Designing a minibinder against a Streptomyces virginiamycin B lyase family protein

A tryptophan is the landmark of this site on the target, a virginiamycin B lyase family protein from Streptomyces. Its broad ring lies among hydrophobic side chains on a surface made mostly of beta strands, with polar and charged groups nearby. The binder is an 80-residue miniprotein. Every structure and binding outcome described here is computed, and none comes from a measurement.

Target sequence: MHRLAADSQPIYLARGPRCAMFFTELTGNRIGRIDADGRLREYDIPTPDSRPIAVAAGRRGHMWFTEEAGAAYAELDPDNGRITEHRTDVPGAKLAGLAFDCFGNLWVQYNQPGLIDRVSPDLTTSRYTLPTTAPVGHRIISGPDGSMWFSELAADNVGSITTGCPPPPRRLEPAV

Starting binder: MSSNAKITKHPDYYLGEYEGQVFNPPTEVLLEVFEPDMEIESAKLYYDEENNILVLELDVTRPDGTKKTFRAYEIIPKPQ

A model of the two together, with the target as the first chain:
Amino acid sequence: MHRLAADSQPIYLARGPRCAMFFTELTGNRIGRIDADGRLREYDIPTPDSRPIAVAAGRRGHMWFTEEAGAAYAELDPDNGRITEHRTDVPGAKLAGLAFDCFGNLWVQYNQPGLIDRVSPDLTTSRYTLPTTAPVGHRIISGPDGSMWFSELAADNVGSITTGCPPPPRRLEPAV
Amino acid sequence: MSSNAKITKHPDYYLGEYEGQVFNPPTEVLLEVFEPDMEIESAKLYYDEENNILVLELDVTRPDGTKKTFRAYEIIPKPQ
Repeated sequence: MHRLAADSQPIYLARGPRCAMFFTELTGNRIGRIDADGRLREYDIPTPDSRPIAVAAGRRGHMWFTEEAGAAYAELDPDNGRITEHRTDVPGAKLAGLAFDCFGNLWVQYNQPGLIDRVSPDLTTSRYTLPTTAPVGHRIISGPDGSMWFSELAADNVGSITTGCPPPPRRLEPAV
Repeated sequence: MSSNAKITKHPDYYLGEYEGQVFNPPTEVLLEVFEPDMEIESAKLYYDEENNILVLELDVTRPDGTKKTFRAYEIIPKPQ
């Protein structure tokens, strides 16, 4: 049984290193971790009231997450608990989803304004300006065709960006 | 220039076709925007040159009878 402090509000769940599950605590302002043996750990985010949203496993075996109100994406080293924050240069920004492509680029989705950043492993950033002014982006994933797919909740849109990644093999029959 | 698209409802996803192109959002993204029981009244597939995007535009009727326009679009990346 996994018990969280009151006012945690877990939002996103992701598999991470060592068979652990990681999750963001929106109002708790923490990253939570449940180990394979059921042990619960929590990591405080240095920026207060950052409102963490998305979390994913990524480079260096770190858990990468967005801070909607902190206007940053960040990485947690799960072995020592160190959090490194990377603030966006966009005034008034609110971040939402993130995901990795097959090349190890991190795609960071803005809830506001209508932007998506592709961040290479050396942190070089390429920015995509969306045609949608106020998308209220929520989720971005690497899709089955290798493209990045994302939702824009306020605009009732689904968008995609090609990456050059090969699509995964398609399953033709159910697994037995 | 816009043209009508052929829409094929698939059990796992919504499908738009225009001259052999297929637009197939993953279900977990699609369902954040589209309700499962919406009726597609019409569809247009066109290229928006100003924004450099390919757009599938859907006019739908929701289960509660309200009408809405939804869009699925693809950004064509520019080298930078």

Residues numbered up to 80 below belong to the binder, and those above 100 to the target. At the start, F23, P25 and P26 in the binder's third strand gather around the tryptophan, W149. The binder's first helix sets V29 against I141, W149 and V158, and places E28 and E32 beside R139. Its sixth strand pairs with the target backbone at D156, V158 and S160. Each step makes one or more replacements in the incumbent, the best design so far, and is judged against it.

Step 1. V33→A, in the first helix, is predicted to destabilize the complex. The valine rests against D156, N157 and V158, whereas the alanine variant cannot be placed reliably on the target. Alanine lacks two of valine's carbons and probably leaves this patch underfilled. The starting design remains the incumbent.

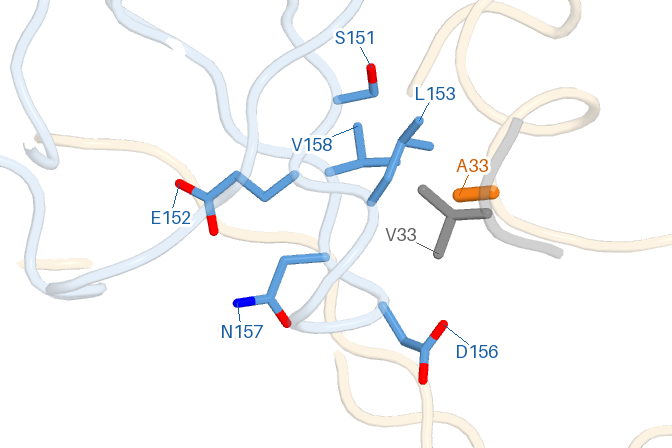
V33→A, with the old side chain in gray, the new one in orange and target residues, including D156, N157 and V158, in blue. Dashes in these pictures mark polar contacts in a single prediction; the text follows the consensus of the predictions, so the two can differ.

Step 2. With T69→I in the sixth strand and P77→S in the loop after it, predicted affinity rises. Position 69 only grazes D156 before and after, and serine keeps little of the proline's contact with Y128. Elsewhere, P79 settles against S126, R127 and Y128, while V33 loses N157. The tail appears to rearrange, but these contacts do not clearly explain the gain, and neither replacement can be credited alone. Both are carried forward.

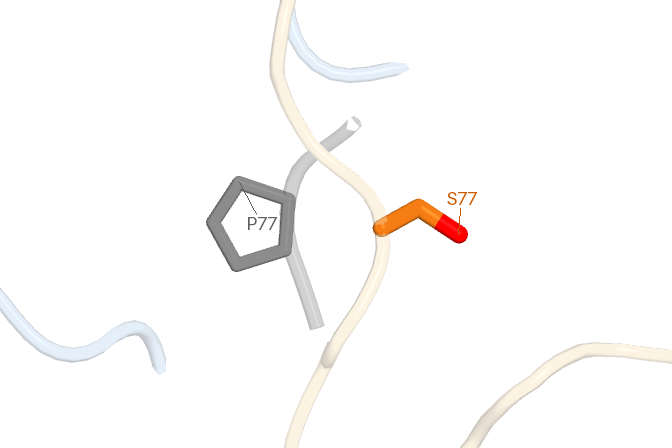
P77→S, with the old binder laid onto the new pose and no target residue close enough to draw.

Step 3. N24→L in the third strand and P79→E in the tail are together predicted to be severely damaging. In the incumbent, N24 brushes P144 and W149, and P79 lies along S126, R127 and Y128. The variant has no dependable bound arrangement, so it is unclear whether the lost amide, the added charge or something else is responsible. Neither is kept.

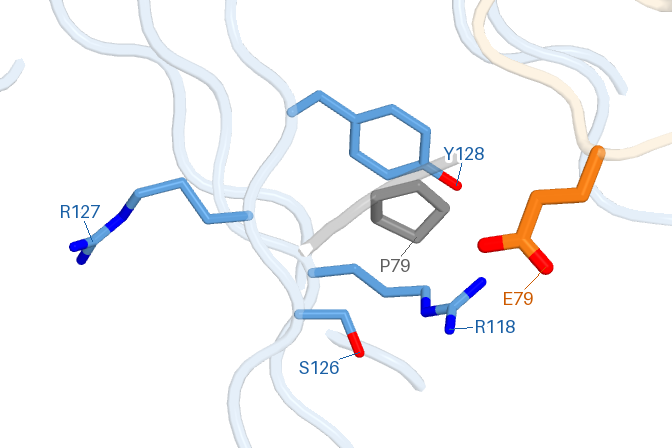
P79→E near R118, S126, R127 and Y128, with the variant laid onto the earlier design's pose.

Step 4. Combining E32→Q in the helix with Y73→W in the sixth strand is expected to give a much weaker binder. E32 forms a salt bridge with R139 and hydrogen bonds with H138 and S151. Y73 lies against residues including P131 and F150 and hydrogen-bonds to E152. Glutamine removes the charge, and tryptophan is bulkier and lacks the hydroxyl. Either could explain why the variant's placement becomes uncertain, and the incumbent stands.

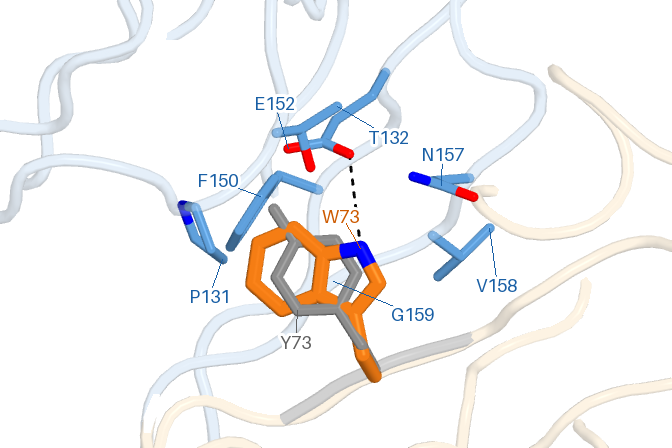
Y73→W among target residues including P131, F150, E152 and N157.

Step 5. P25→V, in the third strand, is predicted to stabilize the complex greatly. Valine keeps the proline's contact with W149 and also reaches V158. In addition, N24 gains a backbone hydrogen bond with W149, and Y13 meets P144. Valine suits beta strands and frees the backbone from proline's ring, so it plausibly helps the whole segment seat against the target. This variant becomes the incumbent.

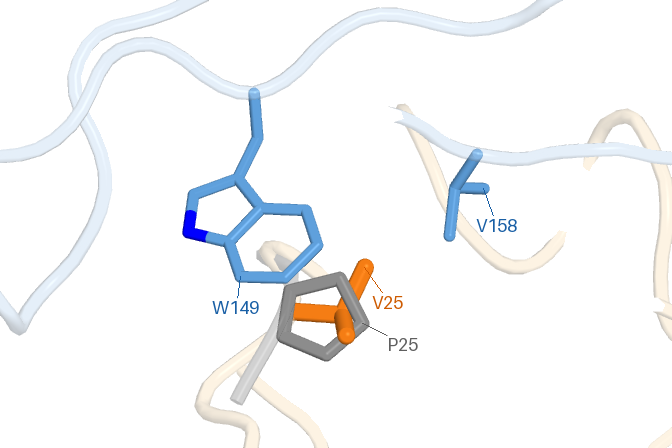
P25→V beside target residues W149 and V158.

Step 6. After E32→Y in the helix and R71→V in the sixth strand, predicted affinity falls sharply, and no trustworthy complex emerges. Tyrosine is large and neutral, so it cannot reproduce the salt bridge to R139. R71 bonds to D156 and V158 through its backbone, which valine could in principle do too. That makes position 32 the likelier cause, though the two are not separated. Both are dropped.

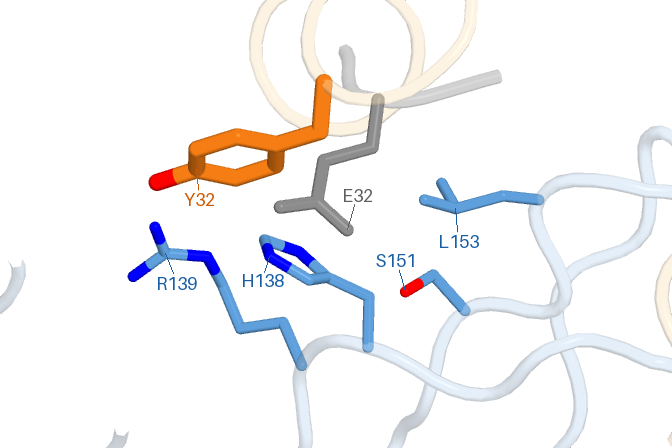
E32→Y near H138, R139, S151 and L153, with the variant laid onto the earlier design's pose.

Step 7. H10→I in the first strand and Q80→D at the chain's end make the modelled interaction much weaker. Position 10 has no lasting target contact in either form. D80 keeps the glutamine's bonds to R127 and T129 and even adds one to the backbone of T129. The contacts do not explain the loss, and the pair is rejected despite its extra hydrogen bond.

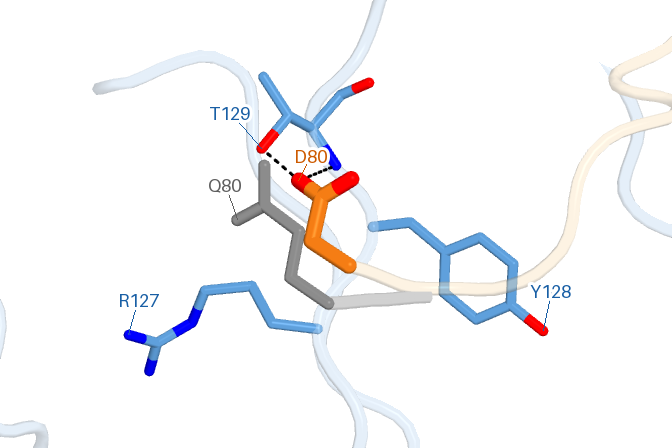
Q80→D alongside target residues R127, Y128 and T129.

Step 8. P11→V in a loop, paired with E32→D in the helix, is predicted to destabilize the complex strongly. The shorter acid retains the R139 salt bridge and the S151 hydrogen bond but loses the bond to H138, while E28 gains a backbone hydrogen bond with R139. Position 11 makes no steady contact, although removing a proline could loosen the binder's own loop. This step alone cannot divide the blame, and the incumbent is unchanged.

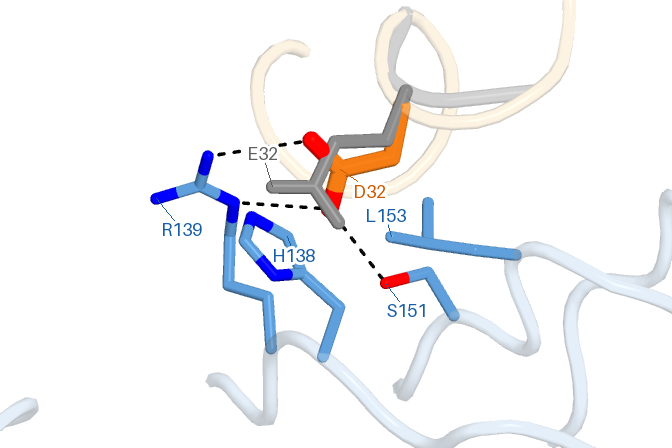
E32→D with target residues H138, R139, S151 and L153.

Step 9. E32→D, this time with P79→L in the tail, is predicted to be tolerated, with about the same affinity. D32 again holds R139 and S151 without the H138 hydrogen bond. Leucine gives up the proline's packing and only skims R118 and Y128. Unless the two effects cancel, aspartate is adequate here, which points to P11→V as the problem in step 8. With no gain, neither replacement is adopted.

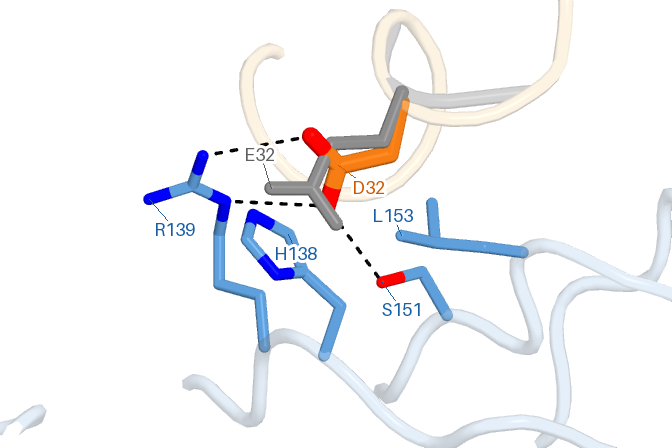
E32→D shown against H138, R139, S151 and L153.

Step 10. P79→I on its own leaves predicted affinity essentially unchanged. The proline's contacts with S126, R127 and Y128 vanish, isoleucine finds no consistent partner, and Y73 loses its contact with N157. Packing by this part of the tail therefore seems to contribute little. The incumbent keeps its proline.

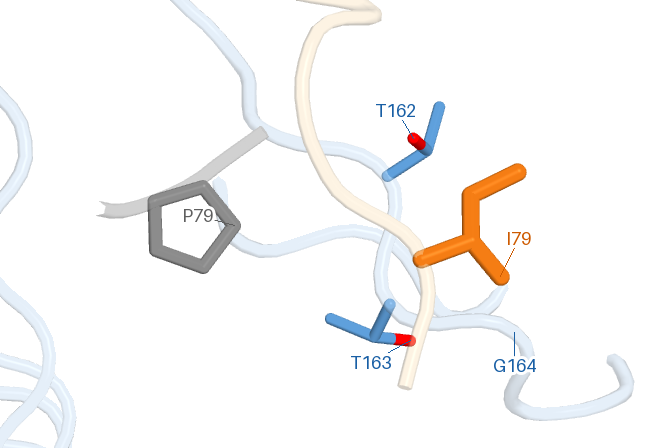
P79→I with T162, T163 and G164 drawn and the old binder laid onto the new pose.

Step 11. P26→A, in the third strand, is predicted to be highly damaging. The proline ring nestles among I141, G143, P144 and W149, and with alanine the binder has no well-defined position. Both the ring's surface and its restraint on the backbone may matter, so P26 stays. Compare step 5: adjacent prolines touching the same tryptophan need not be equally replaceable.

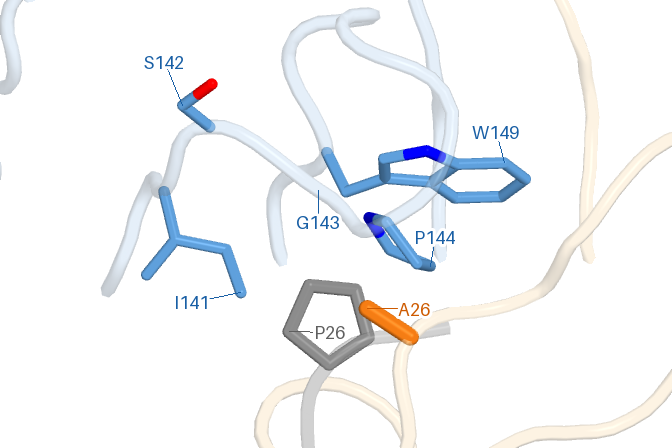
P26→A among I141, S142, G143, P144 and W149.

Step 12. With Y13→W in the second strand and A72→W in the sixth, the modelled interaction gets far weaker. W13 still meets P144, W72 is as marginal to V158 as the alanine, and F70 gains contact with D156. Nothing there accounts for the decline, though the large rings might crowd the binder's own fold. The variant is set aside.

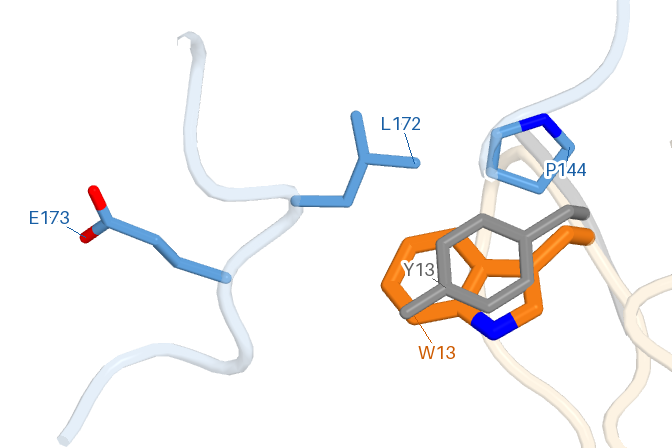
Y13→W near target residues P144, L172 and E173.

Step 13. A design carrying K9→E in the first strand and K68→R in the sixth is expected to be a far weaker binder. Arginine preserves the lysine's salt bridge to D156 but not its packing there. Position 9 has no stable target contact, yet reversing its charge could disturb the binder's electrostatics. The cause remains unresolved, and both lysines stay.

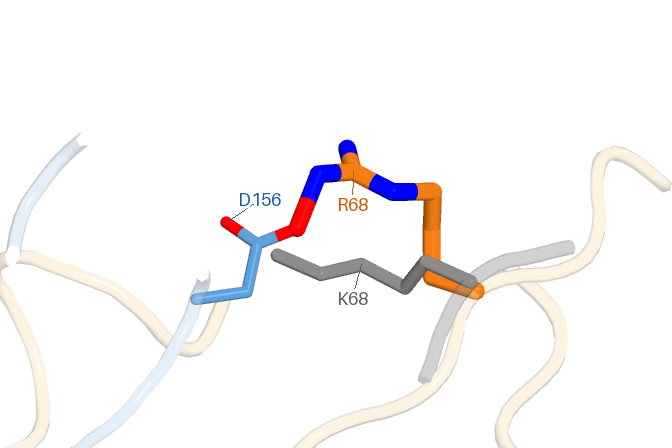
K68→R beside target residue D156.

Step 14. E28→D and L30→G, both in the helix, lower predicted affinity steeply. Position 28 stays at the fringe of R139 and I141, and glycine loses the leucine's faint touch on V158. Other contacts shift: V33 trades L153 for N157 and V158, F34 meets V158 as F70 leaves it, and P26 loses G143. Glycine favors helices poorly, so the reshuffling may reflect a less well supported helix. Neither replacement survives.

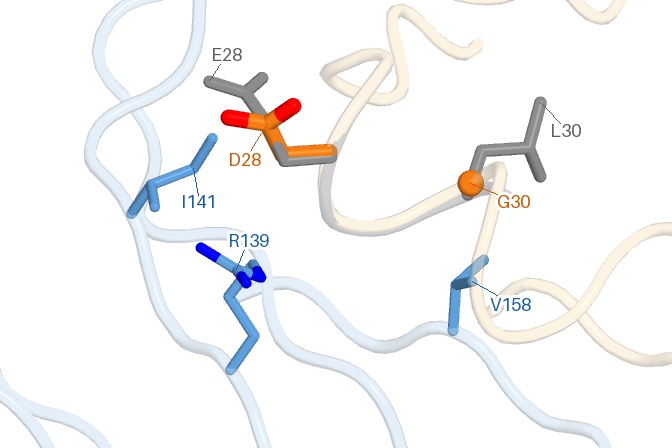
E28→D and L30→G with target residues R139, I141 and V158.

Step 15. L30→K in the helix and F70→Q in the sixth strand are predicted to destabilize the complex severely. F70 leans on V158 and L30 lies just within its reach, while the variant cannot be positioned with confidence. Polar side chains probably suit this hydrophobic neighborhood badly. The incumbent holds, and steps 14 and 15 both suggest a role for L30 without isolating it.

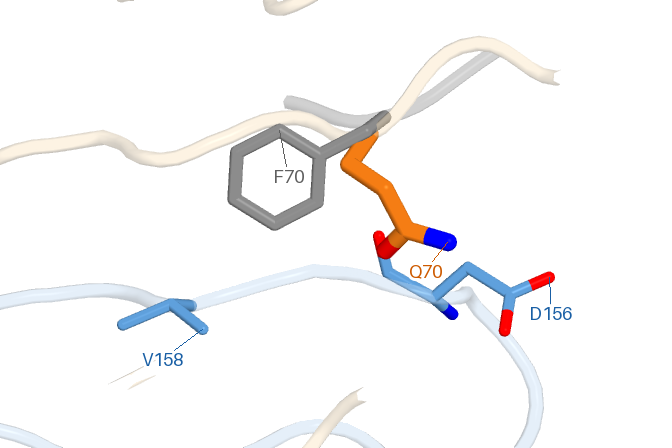
F70→Q next to target residues D156 and V158.

Step 16. Predicted affinity falls with P11→D in the loop and N24→D in the third strand. D24 keeps the asparagine's contact with P144 and backbone hydrogen bond with W149, and position 11 still has no regular partner, so the contacts offer no explanation. Losing P11 may again unsettle the binder, although the added negative charge could also contribute. Both are discarded.

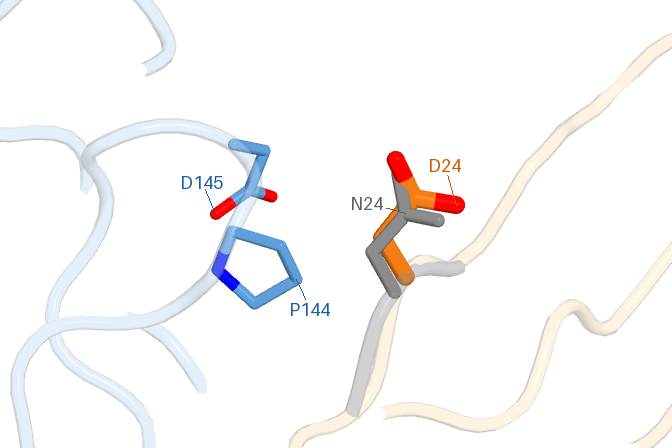
N24→D near target residues P144 and D145.

Step 17. S3→E, in the loop at the start of the chain, is predicted to be roughly neutral. Neither side chain engages the target steadily, which probably explains why the added charge matters so little. The incumbent is retained.

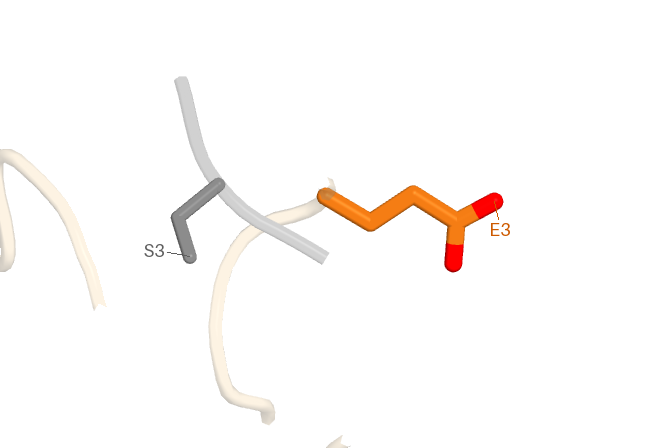
S3→E, with no target residue close enough to draw.

Step 18. N24→H in the third strand and I76→L in the tail are predicted to be advantageous. Histidine keeps the P144 contact and the backbone hydrogen bond with W149 and extends to D145, while P26 loses G143. Position 76 has no persistent target contact in either form. The ring's added reach is a plausible source of the gain, but the leucine's share is untested. Both are carried forward.

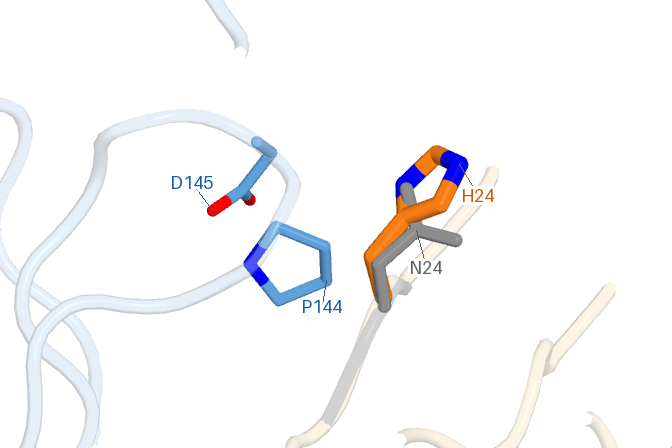
N24→H near target residues P144 and D145.

The best design overall is the one from step 18, carrying N24→H, P25→V, T69→I, I76→L and P77→S. Its interface is predicted with confidence, and it is expected to be a much stronger binder than the starting design.

Final binder: MSSNAKITKHPDYYLGEYEGQVFHVPTEVLLEVFEPDMEIESAKLYYDEENNILVLELDVTRPDGTKKIFRAYEILSKPQ

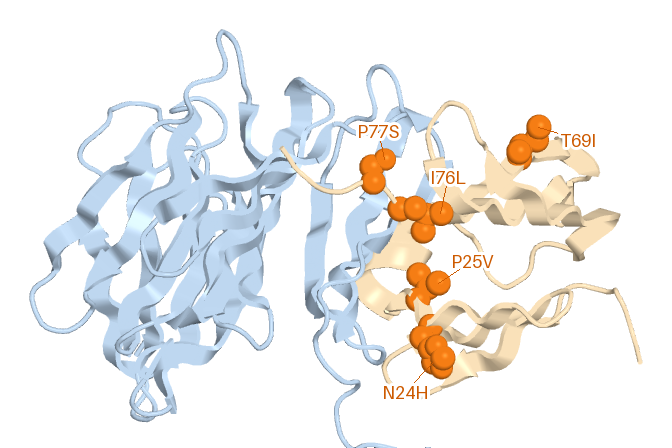
The whole final complex, with the target in pale blue, the binder in pale orange and side chains that differ from the start as orange spheres.

The predictions favor a binder that covers W149 and its neighbors I141 and V158 with closely fitting hydrophobic side chains: F23, V25, P26 and V29. Single replacements give the clearest support to valine over proline at 25, proline over alanine at 26 and, against L153 and D156, valine over alanine at 33. Histidine at 24 appears to suit the rim at P144 and D145. Facing R139 and S151, position 32 does best with an acid, and either glutamate or aspartate seems to serve.

Along the sixth strand, the favored design pairs its backbone with the target through R71, Y73 and I75, with lysine at 68 beside D156, phenylalanine at 70 on V158 and tyrosine at 73 bonded to E152. Paired replacements argue, less firmly, against neutralizing position 32, putting tryptophans at 13, 72 or 73, and removing hydrophobic bulk at 30 or 70. They also suggest care with K9, H10 and P11, which make no steady target contact but may support the fold. The predictions are more permissive at position 3, which accepts glutamate, and at 79, which accepts leucine or isoleucine.